The starting design was a helical minibinder of 93 residues, set against a bacterial HTH hxlR-type domain-containing protein. Every structure and binding outcome here was computed rather than measured.

Target sequence: MKKRNLSSCPVEITLELIGNKWKVLILRDLIEGTKRFGELRKSIGSVTQKVLTQNLRSMEEDGLLERKVFAEVPPRVEYTLTNTGYSLKKILDSMFIWGEEYKKNNY

Starting design: MEEKIKEFFEKLESKGLDEYIDELVYFFNEFFYGDGDQRYLYNKLRKRYSEDEIERLLIRFFDYLADNPKILKSIEDEYDLFDAFKDFLEKVL

Folding the sequences together gives this model.
């Protein structure tokens, strides 16, 4: 009974928010500051426009970033991390450190 | 031109197609200011049309996509958009 009313495992919650490489790479880029769609597309490189859009919309719905649309000439769409999104930086930093050590040890 | 872009964004939003704004904005910017394969078509059009006229053609294309959501929803990447724009130009030019 009590088990059915508990929240998800905290690690599982984190994975639901950023548990694919596209969301992690988007987060990595946005830690640096506000970015346009095209800047993210070019920085990530291997992602299709549709997949990038889907992940950005998912992260917006989860409250990790804000999207601003500017109807100017030329038009632009900007993405900025929320405070919640930015708070994930420590997790990213840890992933980076661990990944670098893994890469070195598996040459 | 800003008013036309604003009207287009509002049209997409009213149709529940807001999610496509990002990709269309990217295409717009890559078409005019990018260094990819799209520059070939832009340069060809610039032989006959001013930049303003090409902007209006692109906005007409976006409006066409908003009115034909099956086509818009079939777009997977920038190459699909590029091909769709070429097809559109053959109809209107």
């Amino acid at each position: 009974m009590k088990k059915r009313n508990l929240s998800s495992c905290p690690v599982e919650i984190t994975l639901e928010l950023i548990g694919n490489k596209w969301k992690v790479l988007i987060l990595r880029d946005l830690i640096e500051g506000t970015k346009r769609f095209g800047e993210l597309r070019k920085s990530i490189g291997s992602v299709t426009q549709k997949v990038l859009t889907q992940n950005l919309r998912s992260m917006e719905e989860d409250g990790l970033l804000e999207r601003k649309v500017f109807a100017e000439v030329p038009p632009r769409v900007e993405y900025t991390l929320t405070n919640t999104g930015y708070s994930l930086k420590k997790i990213l930093d840890s992933m980076f450190i661990w990944g670098e050590e893994y890469k070195k040890n598996n040459y | 031109m800003e008013e036309k872009i604003k009207e287009f964004f509002e049209k997409l939003e009213s149709k529940g197609l807001d999610e496509y704004i990002d990709e269309l904005v990217y295409f717009f910017n890559e078409f005019f200011y990018g260094d990819g394969d799209q520059r070939y078509l832009y340069n060809k059009l610039r032989k006959r049309y001013s930049e303003d006229e090409i902007e209006r053609l692109l906005i007409r294309f976006f409006d066409y996509l908003a009115d034909n959501p099956k086509i818009l929803k079939s777009i997977e990447d920038e190459y699909d958009l590029f091909d769709a724009f070429k097809d559109f130009l053959e109809k209107v030019l």

The binder's second helix made most of the contacts. Its acidic D18, D22 and E30 paired with the target's R57, R67 and K42, while V25, F28 and Y33 lay against the target's P74–V77 stretch. The first helix covered the neighboring target residues from V69 to P75. Below, mutated positions always belong to the binder, and the incumbent is the best design so far.

Trial 1 changed I to W at position 21 and E to S at position 23. The isoleucine had grazed target R67, V69 and V77, while the glutamate met target Q49 and hydrogen-bonded to the K50 backbone. The verdict was a large predicted loss, with no reliable placement on the target. Tryptophan may have been too bulky.

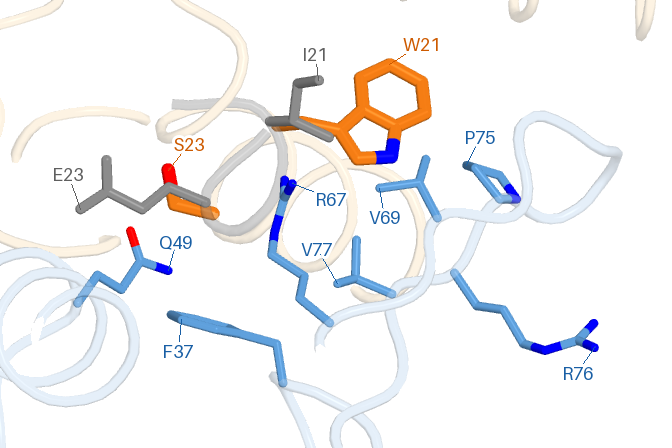
I to W at position 21 and E to S at position 23 near target Q49, R67 and V69, with old side chains gray, new ones orange and target residues blue. These views use one predicted model apiece and draw its polar contacts as dashes; the description keeps to bonds found in a majority of the models.

Trial 2 changed F to L at position 8, Y to K at position 26 and E to R at position 55. Only the tyrosine had made substantial contact, against target F37 and G38. The model said the interface was much weaker, and it found no convincing arrangement. Lysine near target R41 and K42 plausibly met repulsion.

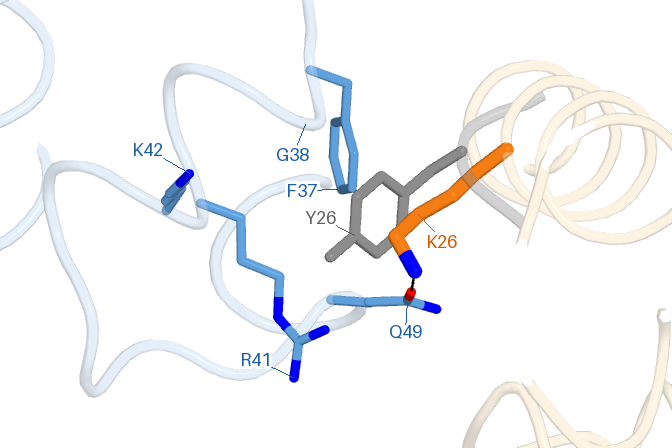
Y to K at position 26, beside target F37, G38, R41 and K42.

Trial 3 changed E to W at position 2 and E to D at position 76. The first glutamate had rested on target E72 and V73, and the second formed a salt bridge with target K50. Compared with the incumbent, predicted affinity fell sharply. No dependable complex emerged to show which mutation was responsible.

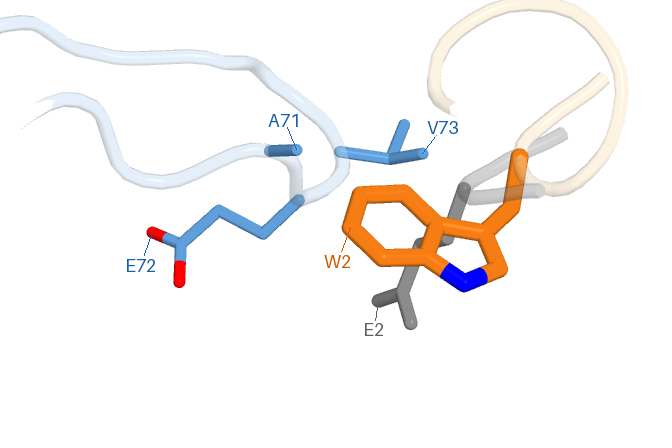
E to W at position 2, beside target A71, E72 and V73.

Trial 4 changed E to K at position 2, I to V at position 5 and Q to Y at position 38. The glutamate had touched target E72 and V73, the isoleucine target A71, V73 and P75, and the glutamine nothing steadily. The result was a predicted loss. Lysine kept only target E72, valine kept only A71, and tyrosine stayed clear, suggesting that thinner packing on this loop hurt.

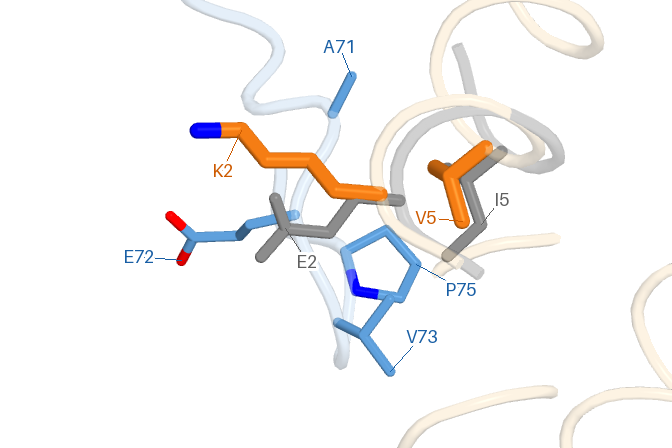
I to V at position 5 and E to K at position 2, along target A71–V73 and P75.

Trial 5 changed E to S at position 2, D to K at position 18 and D to H at position 22. Besides the glutamate's loop contacts, this involved both aspartates' salt bridges to target R67. Binder D18 also paired with target R57, while D22 sat against target F37 and V77 and hydrogen-bonded to Y79. The modelled interface weakened greatly, leaving the binder's position uncertain. Removing two acids from beside arginines was the likely cause.

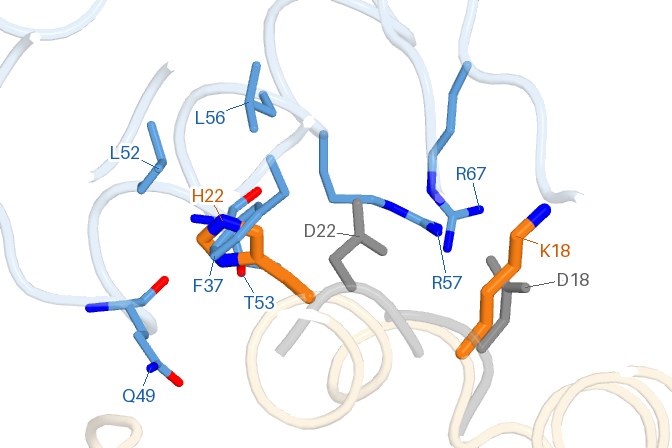
D to H at position 22 and D to K at position 18, overlaid on the earlier pose near target F37, R57 and R67.

Trial 6 changed D to T at position 22, the partner of target R67 and Y79, and V to I at position 25, which had nestled against target P75, R76 and V77. Expected affinity dropped far below the incumbent's, without a trustworthy pose. Either losing the aspartate or crowding the valine's spot could explain it.

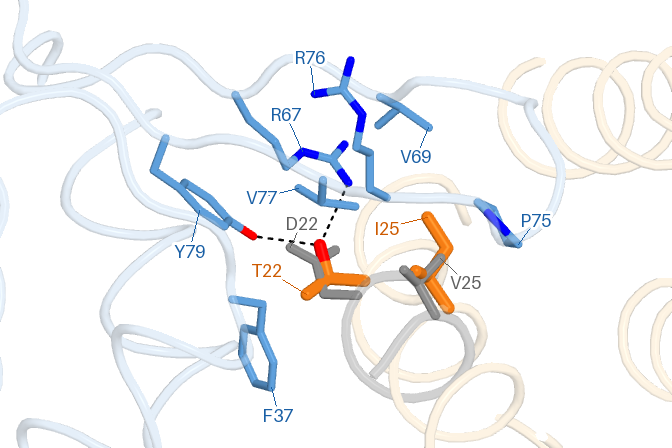
D to T at position 22 and V to I at position 25, near target R67, P75, V77 and Y79.

Trial 7 changed E to Q at position 23 and Y to D at position 26. The glutamate had contacted target Q49 and K50, and the tyrosine target F37 and G38. The verdict was a predicted gain, making this the incumbent. Glutamine stayed on target Q49, while aspartate touched target F37, formed a salt bridge with R41 and hydrogen-bonded to Q49. Binder E30 also picked up target R41. Better charge pairing probably helped, though neither mutation was tested alone.

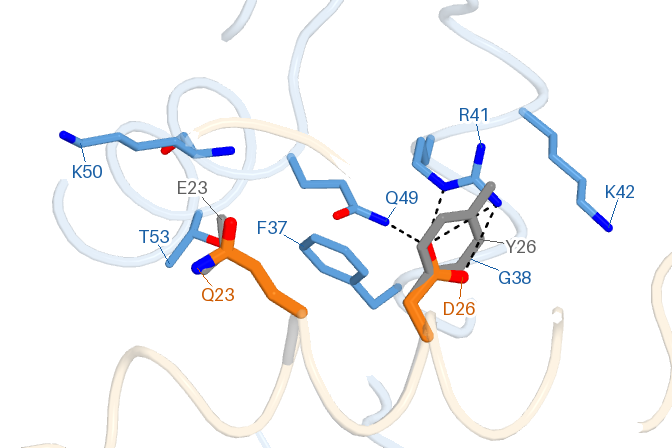
Y to D at position 26 and E to Q at position 23, near target F37, R41 and Q49.

Trial 8 changed E to K at positions 2 and 51. The former had leaned on target E72 and V73, and the latter had no steady partner. The model said the interface strengthened, and both mutations were carried forward. Binder K2 only brushed the target loop and K51 made no lasting contact, so the contacts did not explain the gain.

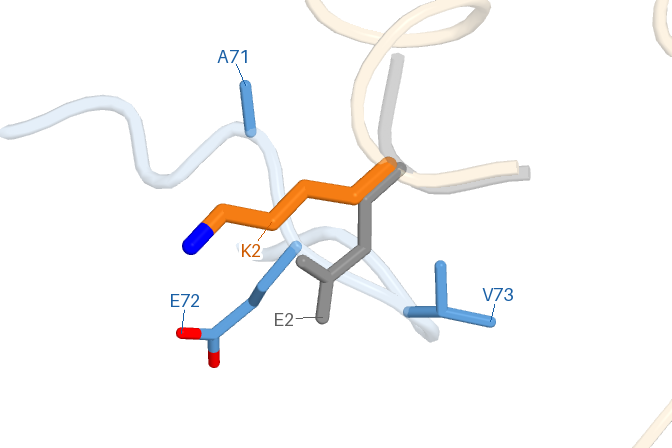
E to K at position 2, beside target A71, E72 and V73.

Trial 9 changed D to P at position 22, which had bonded to target R67 and Y79, and D to E at position 37, off the interface. Against the incumbent, predicted affinity declined. Proline still lay against target F37 and V77 but could make neither polar bond, a likely cost. Binder I5 also lost contact with target V73.

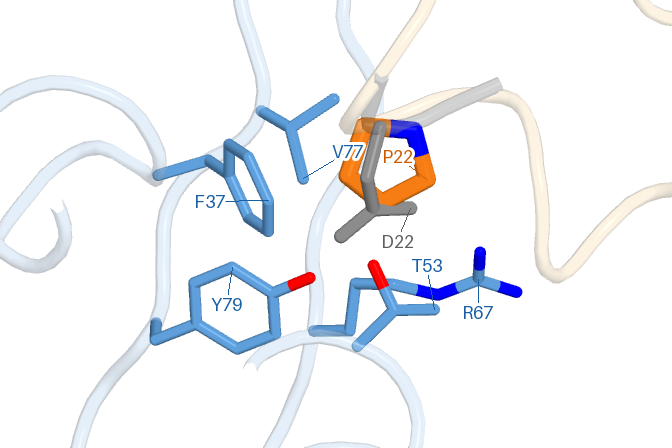
D to P at position 22, among target F37, R67, V77 and Y79.

Trial 10 again changed D to P at position 22, now with R to K at position 56, which had no steady target contact. The computed verdict was a large loss. Once more, proline kept the packing without the polar bonds, and it may also have strained the helix. The contacts did not explain the steeper fall.

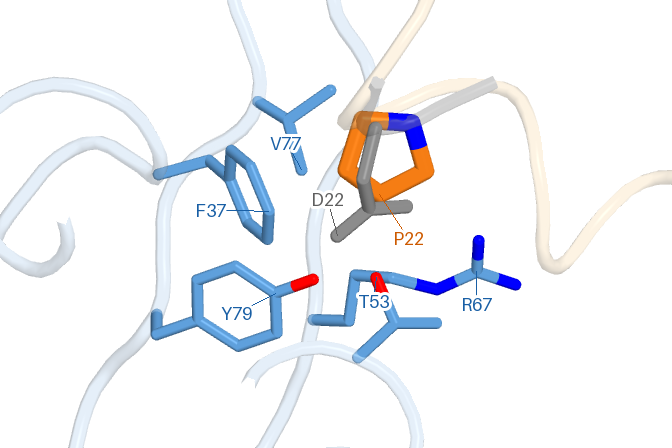
D to P at position 22, with target F37, T53, R67 and Y79.

Trial 11 changed E to K at position 3, Q to F at position 23 and E to K at position 30. Position 3 had been free of the target, the glutamine touched target Q49, and binder E30 paired with target R41 and K42. The model reported a much weaker interface. Phenylalanine reached target F37 and Q49, but binder K30 merely grazed target G38. Binder D18 and D26 also lost their salt bridges to target R67 and R41, respectively. Broken charge pairs probably outweighed the added packing.

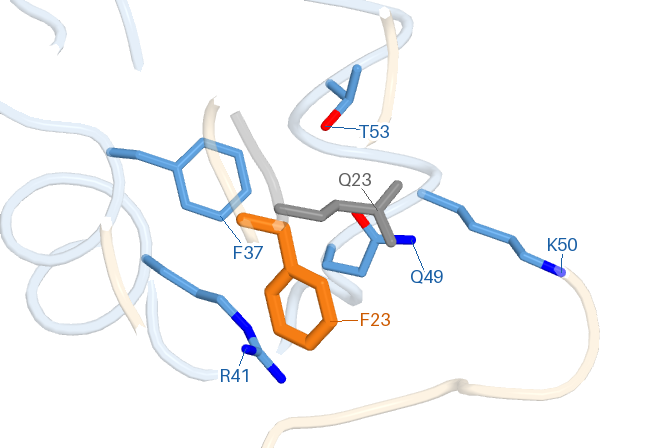
Q to F at position 23, near target F37, Q49 and T53.

Trial 12 changed D to N at position 22 and K to N at position 73. The aspartate had held target R67 and Y79, while the lysine skimmed target K50. Predicted affinity was far below the incumbent's, and the binder found no settled position. Asparagine resembles aspartate but is neutral, hinting that shape alone was insufficient at position 22.

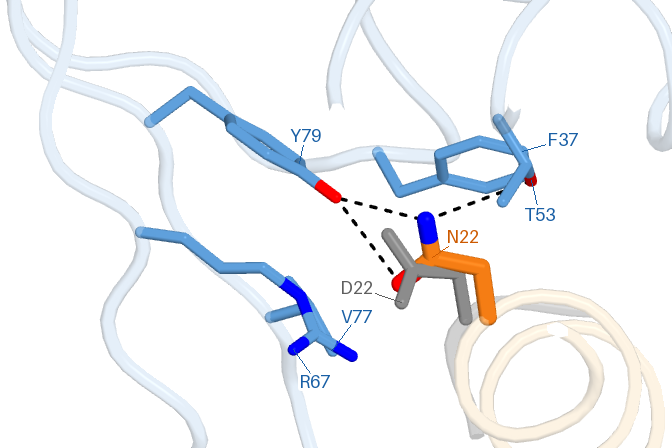
D to N at position 22, among target F37, R67, V77 and Y79.

Trial 13 changed F to W at position 28, Q to L at position 38 and L to W at position 81. Only the phenylalanine had steadily touched the target, at P74 and P75. The verdict was a predicted gain, and all three joined the incumbent. Binder W28 covered the same prolines, W81 brushed target Q49, and L38 stayed clear. Binder Q23 added contact with target F37 and a hydrogen bond to T53, while binder D77 met target T48. Aromatic faces stack well on prolines, so the broader ring may have contributed, though its share was not isolated.

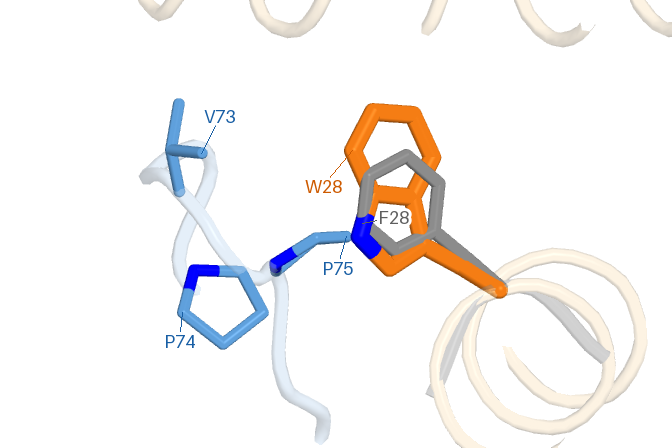
F to W at position 28, beside target V73, P74 and P75.

Trial 14 changed Q to M at position 23, D to E at position 26 and W to Y at position 28. On the target, the glutamine had engaged F37, Q49 and T53, the aspartate F37 and R41, and the tryptophan both prolines. The model said the interface weakened. Glutamate kept the salt bridge and added contacts, and tyrosine stayed on the prolines, but methionine retained only target Q49. The missing hydrogen bond to target T53 or the smaller ring may have mattered.

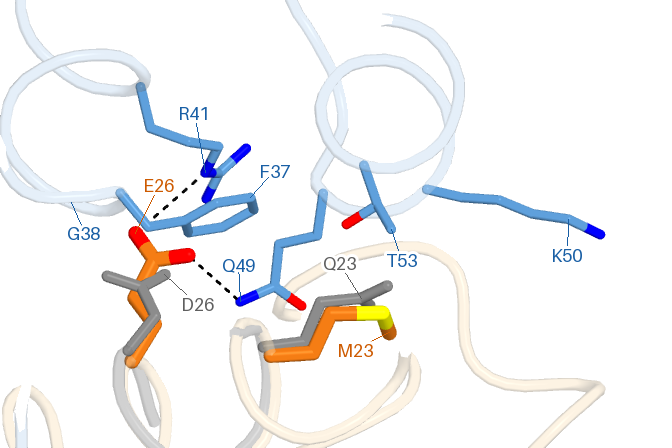
D to E at position 26 and Q to M at position 23, near target F37, R41, Q49 and T53.

Trial 15 changed D to E at position 22 and Q to Y at position 23, whose polar partners had been target R67, Y79 and T53. Relative to the incumbent, computed affinity fell steeply. Glutamate preserved the aspartate's contacts, and tyrosine lay on target Q49 and T53 without the hydrogen bond. However, binder D18 lost its salt bridge to target R67, and binder I21 and V25 came off target V69 and V77. The larger side chains may have nudged the helix out of place.

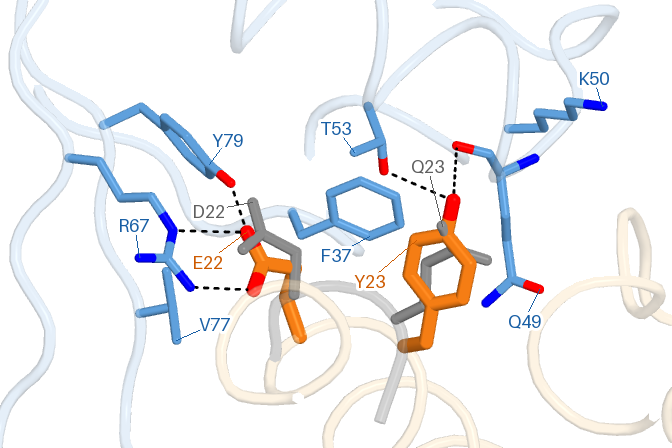
D to E at position 22 and Q to Y at position 23, near target Q49, T53, R67 and Y79.

Trial 16 changed E to R at positions 30 and 78. The first had paired with target R41 and K42, and the second made a backbone hydrogen bond with target Q49. The verdict was a predicted loss. Binder R30 sat close to target R41, probably repelling it, while R78 had no steady contact. Binder Q23 also let go of target F37 and T53.

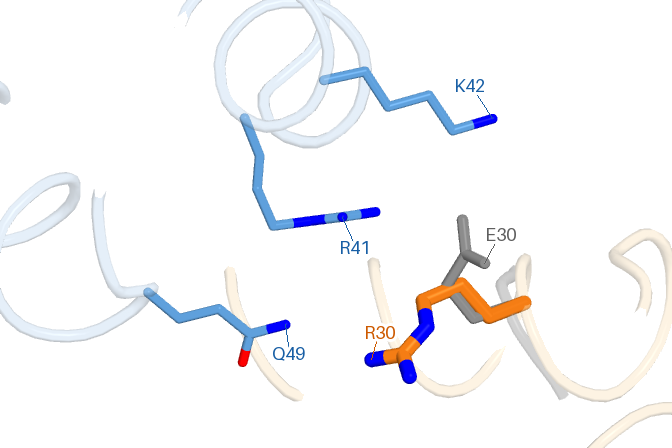
E to R at position 30, near target R41, K42 and Q49.

The best design overall came from trial 13 and was predicted to bind far better than the start. It combined the mutations of trials 7, 8 and 13, giving the binder K2, Q23, D26, W28, L38, K51 and W81.

Final design: MKEKIKEFFEKLESKGLDEYIDQLVDFWNEFFYGDGDLRYLYNKLRKRYSKDEIERLLIRFFDYLADNPKILKSIEDEYDWFDAFKDFLEKVL

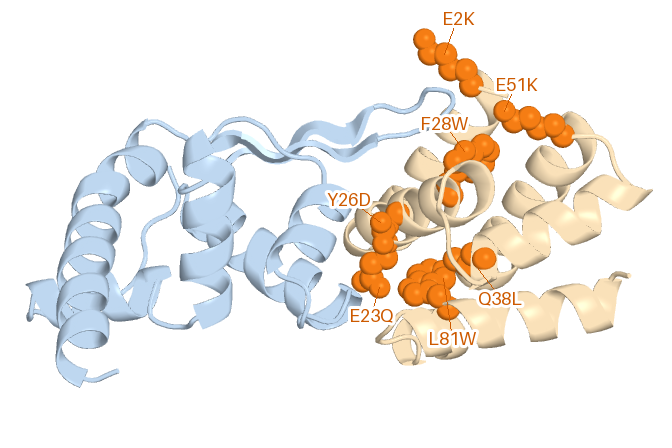
The final complex, with the target pale blue, the binder pale orange and side chains that differ from the start as orange spheres.

For this target, the predictions favored an acidic face on the binder's second helix: D18 toward target R57 and R67, D22 toward target R67 and Y79, D26 toward target R41, and E30 toward target R41 and K42. Every variant that replaced binder D22 fared worse, even with glutamate, although each carried other mutations too. At position 23, the favored design had glutamine, able to both pack and hydrogen-bond.

Beside that charged patch, the predictions favored nonpolar cover for the target's V69–V77 stretch, supplied by binder I5, F9, I21 and V25, with the aromatic W28 and Y33 against the proline pair. They argued against positive charge at binder positions 18, 26 and 30, and against extra bulk at positions 21, 22, 23 and 25.